Antibody replacements against an AfaD family invasin

Our target is an AfaD family invasin from the Enterobacter cloacae complex.

Target sequence: MRPQKNGIINKDAVLGEGYVVYHNPHTGFQIWSDAVKTTDQPHRYELVGKSGSSNKLRIRLGGQDWHQDQENGKGILLMSGDDVVKFILYSDGEQTAISDEYPVQIHGVVLLP

Starting antibody Fv, with heavy (H:) and light (L:) chains each numbered sequentially: VH: QVQLVQSGAEVKKPGASVKVSCKASGYGVLLHEINWVRQAPGQGLEWIGWIHLKLGITKYNEKFKGRVTMTRDTSISTAYMELSRLRSDDTAVYYCATGVDPENDYFEYWGQGTLVTVSS VL: DIQMTQSPSSLSASVGDRVTITCKASQNIGSYLAWFQQKPGKAPKALIYSASNLQSGVPSRFSGSGSGTDFTLTISSLQPEDFATYYCQQYLGLRYTFGQGTKLEIK

Predicted structure:
Amino acid sequence: MRPQKNGIINKDAVLGEGYVVYHNPHTGFQIWSDAVKTTDQPHRYELVGKSGSSNKLRIRLGGQDWHQDQENGKGILLMSGDDVVKFILYSDGEQTAISDEYPVQIHGVVLLP
Amino acid sequence: QVQLVQSGAEVKKPGASVKVSCKASGYGVLLHEINWVRQAPGQGLEWIGWIHLKLGITKYNEKFKGRVTMTRDTSISTAYMELSRLRSDDTAVYYCATGVDPENDYFEYWGQGTLVTVSS
Amino acid sequence: DIQMTQSPSSLSASVGDRVTITCKASQNIGSYLAWFQQKPGKAPKALIYSASNLQSGVPSRFSGSGSGTDFTLTISSLQPEDFATYYCQQYLGLRYTFGQGTKLEIK
């Protein structure tokens, strides 16, 4: 993720965005991270900063028409046959974060009929 | 602030191709899609497609698929739109445009437009 | 694709008039709608985003309303500089469409 400066980060502030691309027929997409989950909700995570293990940043996966994977607890789902879709990383609530780089890996799969 | 500066007017014959450039400047411009929109004389606005400057991902309006190719050069923050097999009804002003808010990506910033005239 | 239908196609009005222009989407687009003003020989200029939010620097006589499929742009007291063509744009998702435009002319 992008570097953050010290200070208050507003609830639902946009921290980043990404794309999932697949040009063959499909019914949807699923994305998730291996980062530590902060709740029992499948799309909320805590990231650890590069400069110190005490540097933490809470994030939430989202974006238009994405829905939580309530059944399996694995990130978010988008039911779309479109070949390019976008997701957004939000601040998970209002928080104060130390200026640092907060890496995250996002995994994705295509949902087939 | 984002600025979009386009290449100059072009006159082409039917069957030719045209390539219009759009140089983007401002904070974070590589992180945005550059959209292309055209407007025939006396007509409305028609979205052609977009290209992401950094990632090179493209999306085309189906009407233009097969005739349009969008490319970019990240080193000079420039997007290109090439339209092939030109017809007289491709005569239009071609704009580039972008939105900078990931959640509200309406076209806030526009280039000055490039007139493309297709005539025998 | 989501089709956007504007009404009216053209409109004659006098300085000081209240003017309304409507835009209808072929499906629910929530509030993902923007309004633009375009004068001859110039690129469009954004006026309203998210259906009702006024763009910075745009006069307060402009307002937008609506959600879902039906949207309205209102100019409360028309000024000489407001004679232009107006377009709506839907921006739901990554595919964009414009209304066909409304030409606002001096009476």

All structures and outcomes here come from computational prediction, and none is measured in an assay.

Carrying H:D105E, the binder is predicted to attach to the target about as firmly as its parent, the starting design. H:Asp105, in CDR-H3, only grazes target Lys86. The longer glutamate forms a salt bridge with that lysine but also approaches target Glu17, so attraction and repulsion may cancel. We keep the parent.

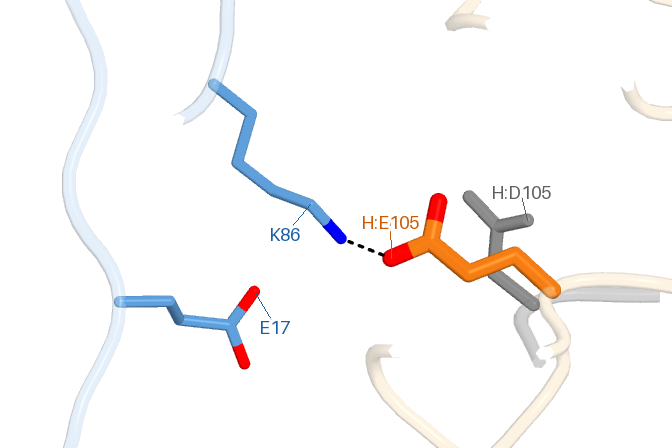
H:D105E beside target Glu17 and Lys86, with the old side chain gray, the new one orange and target residues blue. Here and below, any dashes link polar atoms that lie close in one sampled model; the description keeps to bonds found in a majority of the models.

Computed for H:L55P: far weaker binding to the target. H:Leu55, in CDR-H2, rests against target Tyr19, and the mutant has no reliable placement. Proline may both remove that packing and distort the loop.

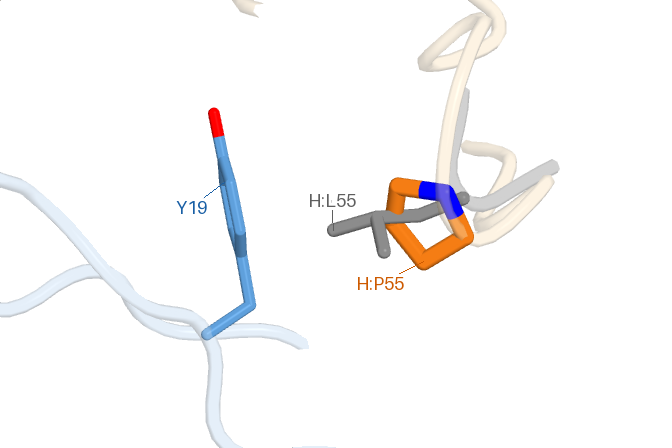
H:L55P beside target Tyr19.

With H:I57G, predicted binding weakens sharply. In the same loop, H:Ile57 covers target Tyr19, Val21 and Val84. Glycine has no side chain to offer this hydrophobic patch, which probably explains why no convincing complex emerges.

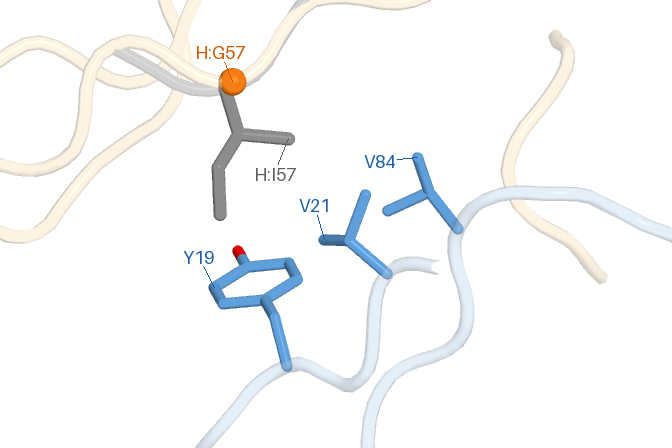
H:I57G laid onto the parent's pose, with target Tyr19, Val21 and Val84.

Carrying H:E33M/H:H52W/L:L92N, the binder is expected to attach much less firmly. In the parent, H:Glu33 hydrogen-bonds to target Tyr19, H:His52 lies against that ring, and L:Leu92 meets target Gln64. Tryptophan might crowd the tyrosine, but the mutant's position is uncertain and we cannot single out one replacement.

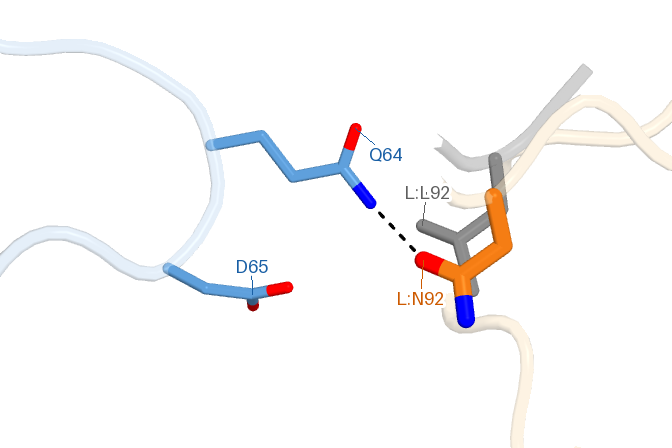
L:L92N beside target Gln64 and Asp65.

Computed for H:L55Q: weaker binding to the target. Glutamine still lies against target Tyr19, as leucine does, so contact alone seems insufficient. Taken with the proline mutant, this suggests that the ring prefers a nonpolar partner of leucine's shape.

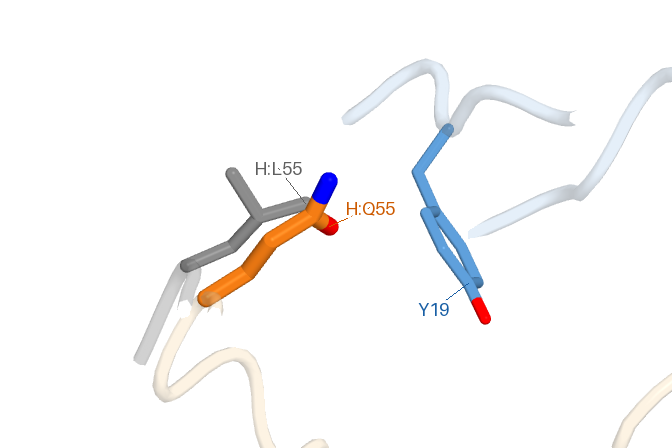
H:L55Q beside target Tyr19.

With H:E33K, predicted binding improves. This charge reversal in CDR-H1 gives up the hydrogen bond to target Tyr19 and puts a positive charge near target Lys86. Both look unfavorable, so the contacts do not explain the gain. This mutant becomes the parent.

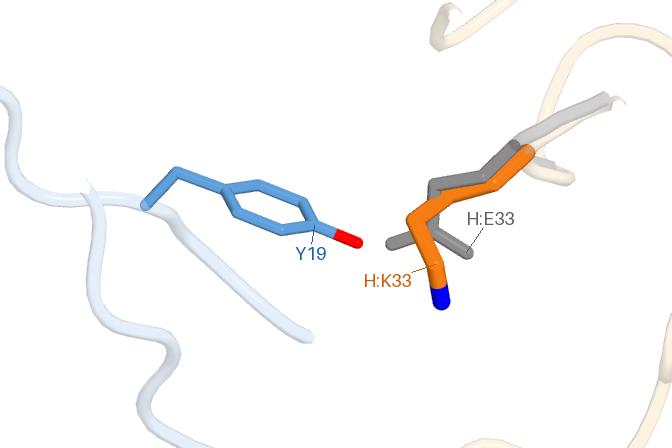
H:E33K beside target Tyr19.

Carrying L:L92Q, the binder is predicted to attach with roughly equal firmness. In CDR-L3, leucine's packing against target Gln64 gives way to glancing contact with Gln64 and Asp65. This polar patch apparently tolerates either side chain, and we keep leucine.

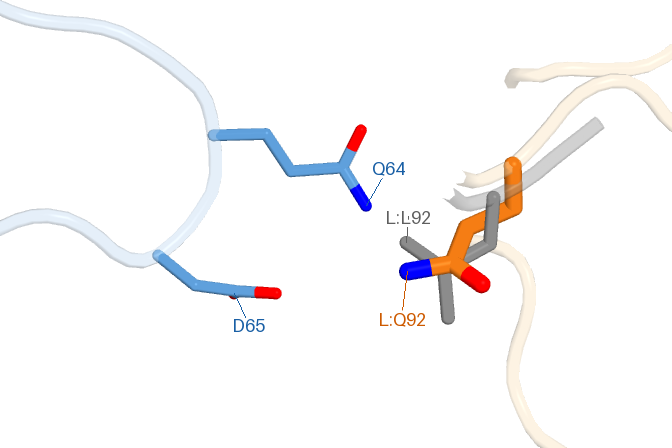
L:L92Q beside target Gln64 and Asp65.

Computed for H:P102N/L:G93R/L:L94F: much weaker binding. In the parent, H:Pro102 sits against target Val14 and Glu17, and its backbone hydrogen-bonds to Lys86. The L:Gly93 backbone bonds to target Gln64, while L:Leu94 lies along target Val84, Val85 and Lys86. The mutant cannot be placed with confidence, and any of the three replacements could be responsible.

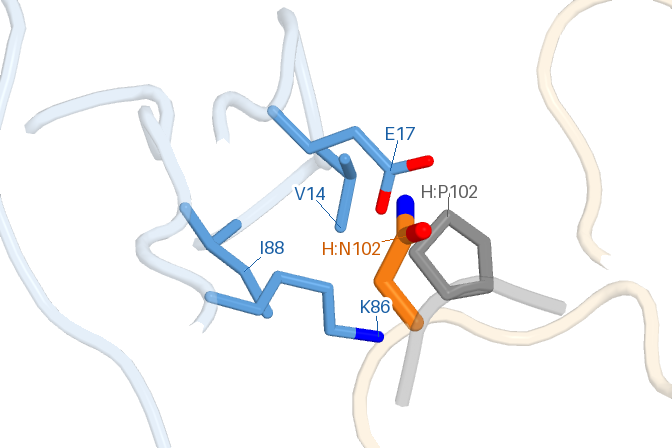
H:P102N among target Val14, Glu17, Lys86 and Ile88.

With H:E103F/L:G93P/L:L94I, modelled binding weakens greatly. H:Glu103 contacts target Val14, Ile88 and Tyr90 and hydrogen-bonds to that tyrosine, whereas phenylalanine merely brushes Tyr90. L:Pro93 touches target Gln64 and Lys86 but lacks glycine's backbone bond, and L:Ile94 loses target Val85. Elsewhere, H:Trp50 gains contact with target Tyr19, and L:Arg95 pairs with target Asp82. The lost hydrogen bonds and packing plausibly outweigh these gains.

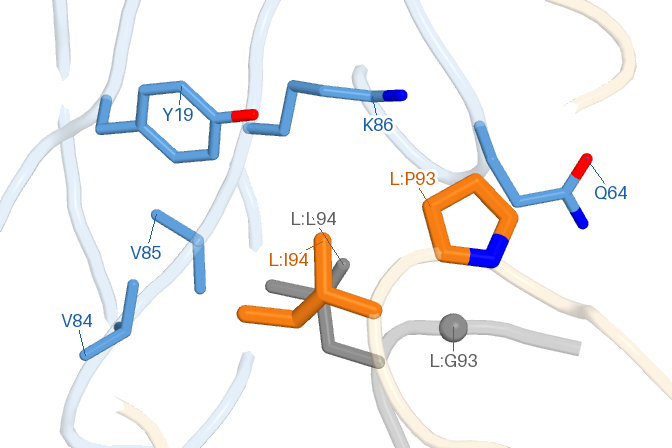
L:G93P/L:L94I with target Tyr19, Gln64, Val84, Val85 and Lys86.

Carrying L:L92Y, the binder is expected to attach more firmly. Tyrosine preserves leucine's packing against target Gln64 and adds a hydrogen bond to Asp65. Glutamine only skims these residues, so the advantage may lie in combining a broad ring with a polar tip. We take this mutant forward as the parent.

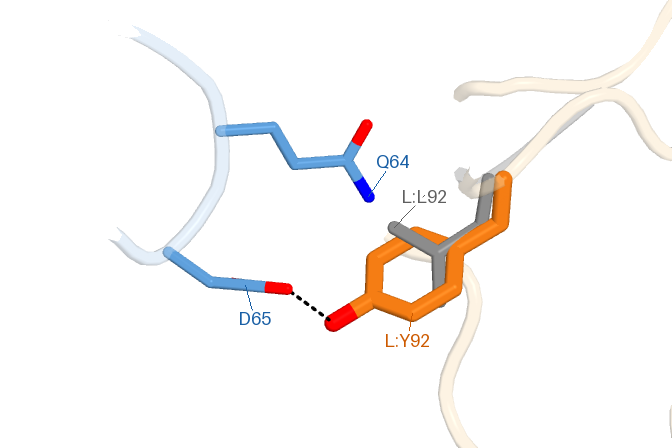
L:L92Y beside target Gln64 and Asp65.

Computed for H:I57P/H:D105N/L:G93I: far weaker binding, with no dependable model of the complex. In this parent, H:Ile57 covers the hydrophobic patch, H:Asp105 now forms a salt bridge with target Lys86, and the L:Gly93 backbone bonds to target Gln64. The earlier H:I57G result makes the loss of isoleucine a suspect, though the other replacements may contribute.

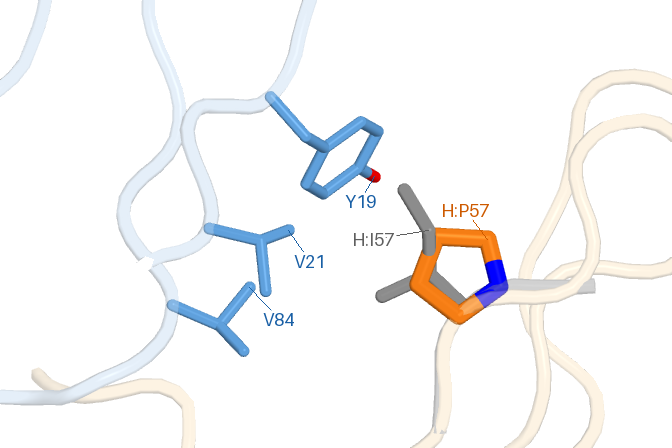
H:I57P laid onto the parent's pose, with target Tyr19, Val21 and Val84.

With L:I29V/L:Y32T/L:G93R, predicted binding improves. L:Arg93 trades glycine's backbone bond to target Gln64 for packing and a salt bridge with Asp65. In CDR-L1, L:Thr32 retains little of tyrosine's contact with target Gln64, and neither L:Ile29 nor L:Val29 steadily touches the target. Meanwhile, H:Pro102 regains packing against target Glu17, and H:Lys59 loses its salt bridge to target Asp82. The new charge pair is an appealing explanation, but no mutant isolates it. All three replacements pass into the parent.

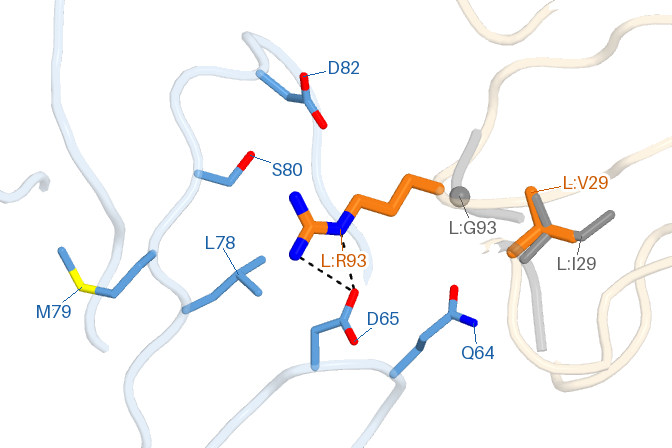
L:I29V/L:G93R with target Gln64, Asp65, Leu78, Met79, Ser80 and Asp82.

Carrying H:I57L, the binder is predicted to attach about as firmly as before. Leucine keeps target Tyr19 and Val21 but loses Val84. Set against glycine, this suggests that hydrophobic bulk matters more here than exact branching. Isoleucine stays.

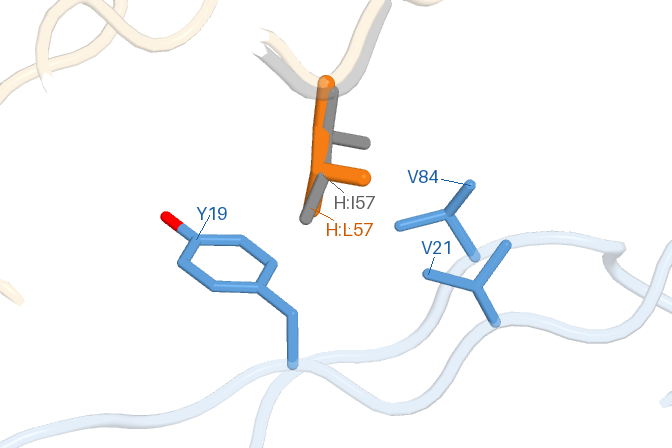
H:I57L with target Tyr19, Val21 and Val84.

Computed for H:P102V/H:D105E/L:R93V: weaker binding to the target. H:Val102 keeps proline's contacts and adds target Ile88, while H:Glu105 keeps the salt bridge to target Lys86 but nears Glu17. L:Val93 makes no lasting contact, so arginine's bridge to target Asp65 disappears. L:Tyr92 also loses packing against Asp65, and L:Leu94 against target Tyr19 and Lys86. In return, H:Lys59 meets target Val84 and the L:Tyr92 backbone bonds to target Gln64. The losses along CDR-L3 may dominate, and we keep the parent.

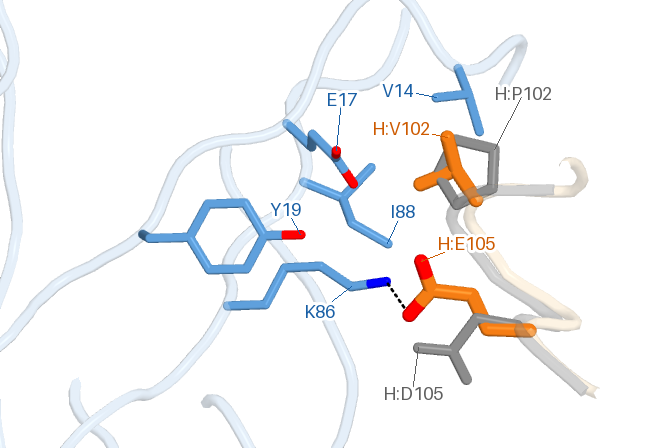
H:P102V/H:D105E with target Val14, Glu17, Tyr19, Lys86 and Ile88.

With H:H32S, predicted binding holds about steady. Neither histidine nor serine at this CDR-H1 position makes a persistent contact with the target, which fits the lack of effect. Histidine stays.

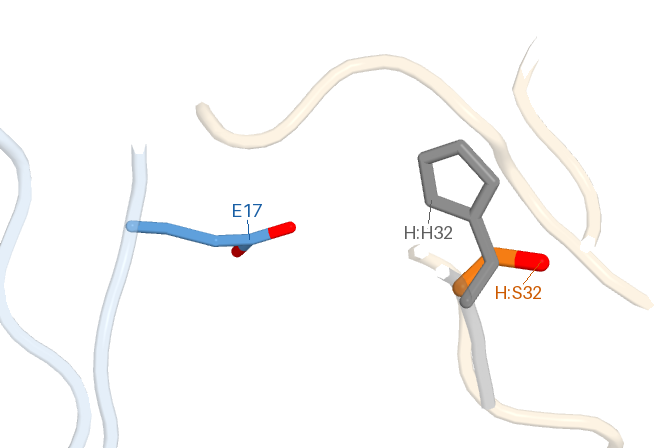
H:H32S shown with target Glu17.

Our best design therefore carries H:E33K/L:I29V/L:Y32T/L:L92Y/L:G93R. It is predicted to bind far better than the starting antibody, and its interface is modelled with confidence.

Final sequence: VH: QVQLVQSGAEVKKPGASVKVSCKASGYGVLLHKINWVRQAPGQGLEWIGWIHLKLGITKYNEKFKGRVTMTRDTSISTAYMELSRLRSDDTAVYYCATGVDPENDYFEYWGQGTLVTVSS VL: DIQMTQSPSSLSASVGDRVTITCKASQNVGSTLAWFQQKPGKAPKALIYSASNLQSGVPSRFSGSGSGTDFTLTISSLQPEDFATYYCQQYYRLRYTFGQGTKLEIK

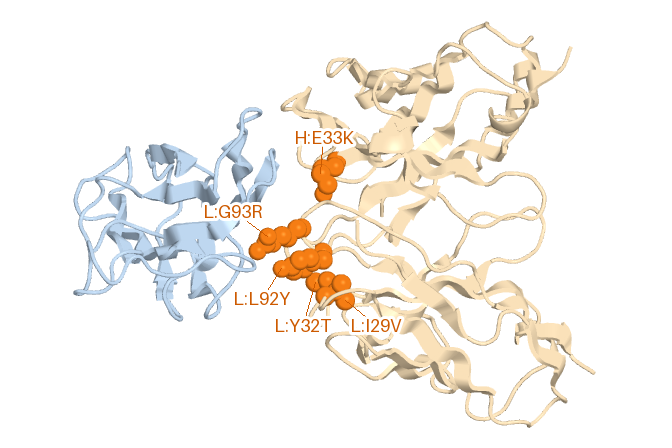
The final complex, with the target pale blue, the binder pale orange and side chains that differ from the start as orange spheres.

So what does this target want? The predictions favor hydrophobic cover over its Tyr19, Val21 and Val84, supplied by H:Leu55 and by H:Ile57 or a leucine in its place, with H:Trp50, H:His52 and L:Leu94 packing alongside. At target Gln64 and Asp65, they favor L:Tyr92, which both packs and hydrogen-bonds, and probably the positive charge of L:Arg93, at least alongside L:Val29 and L:Thr32. They also prefer H:Lys33 to glutamate, for reasons the contacts leave open.

In CDR-H3, the favored design keeps H:Pro102 against target Val14 and Glu17, H:Glu103 hydrogen-bonded to target Tyr90, and the acidic H:Asp105 paired with target Lys86. The predictions argue against proline or glutamine in place of H:Leu55, and against stripping away the side chain of H:Ile57. They also suggest caution in changing CDR-H3 and CDR-L3 together, since every such mutant here is computed to bind more weakly.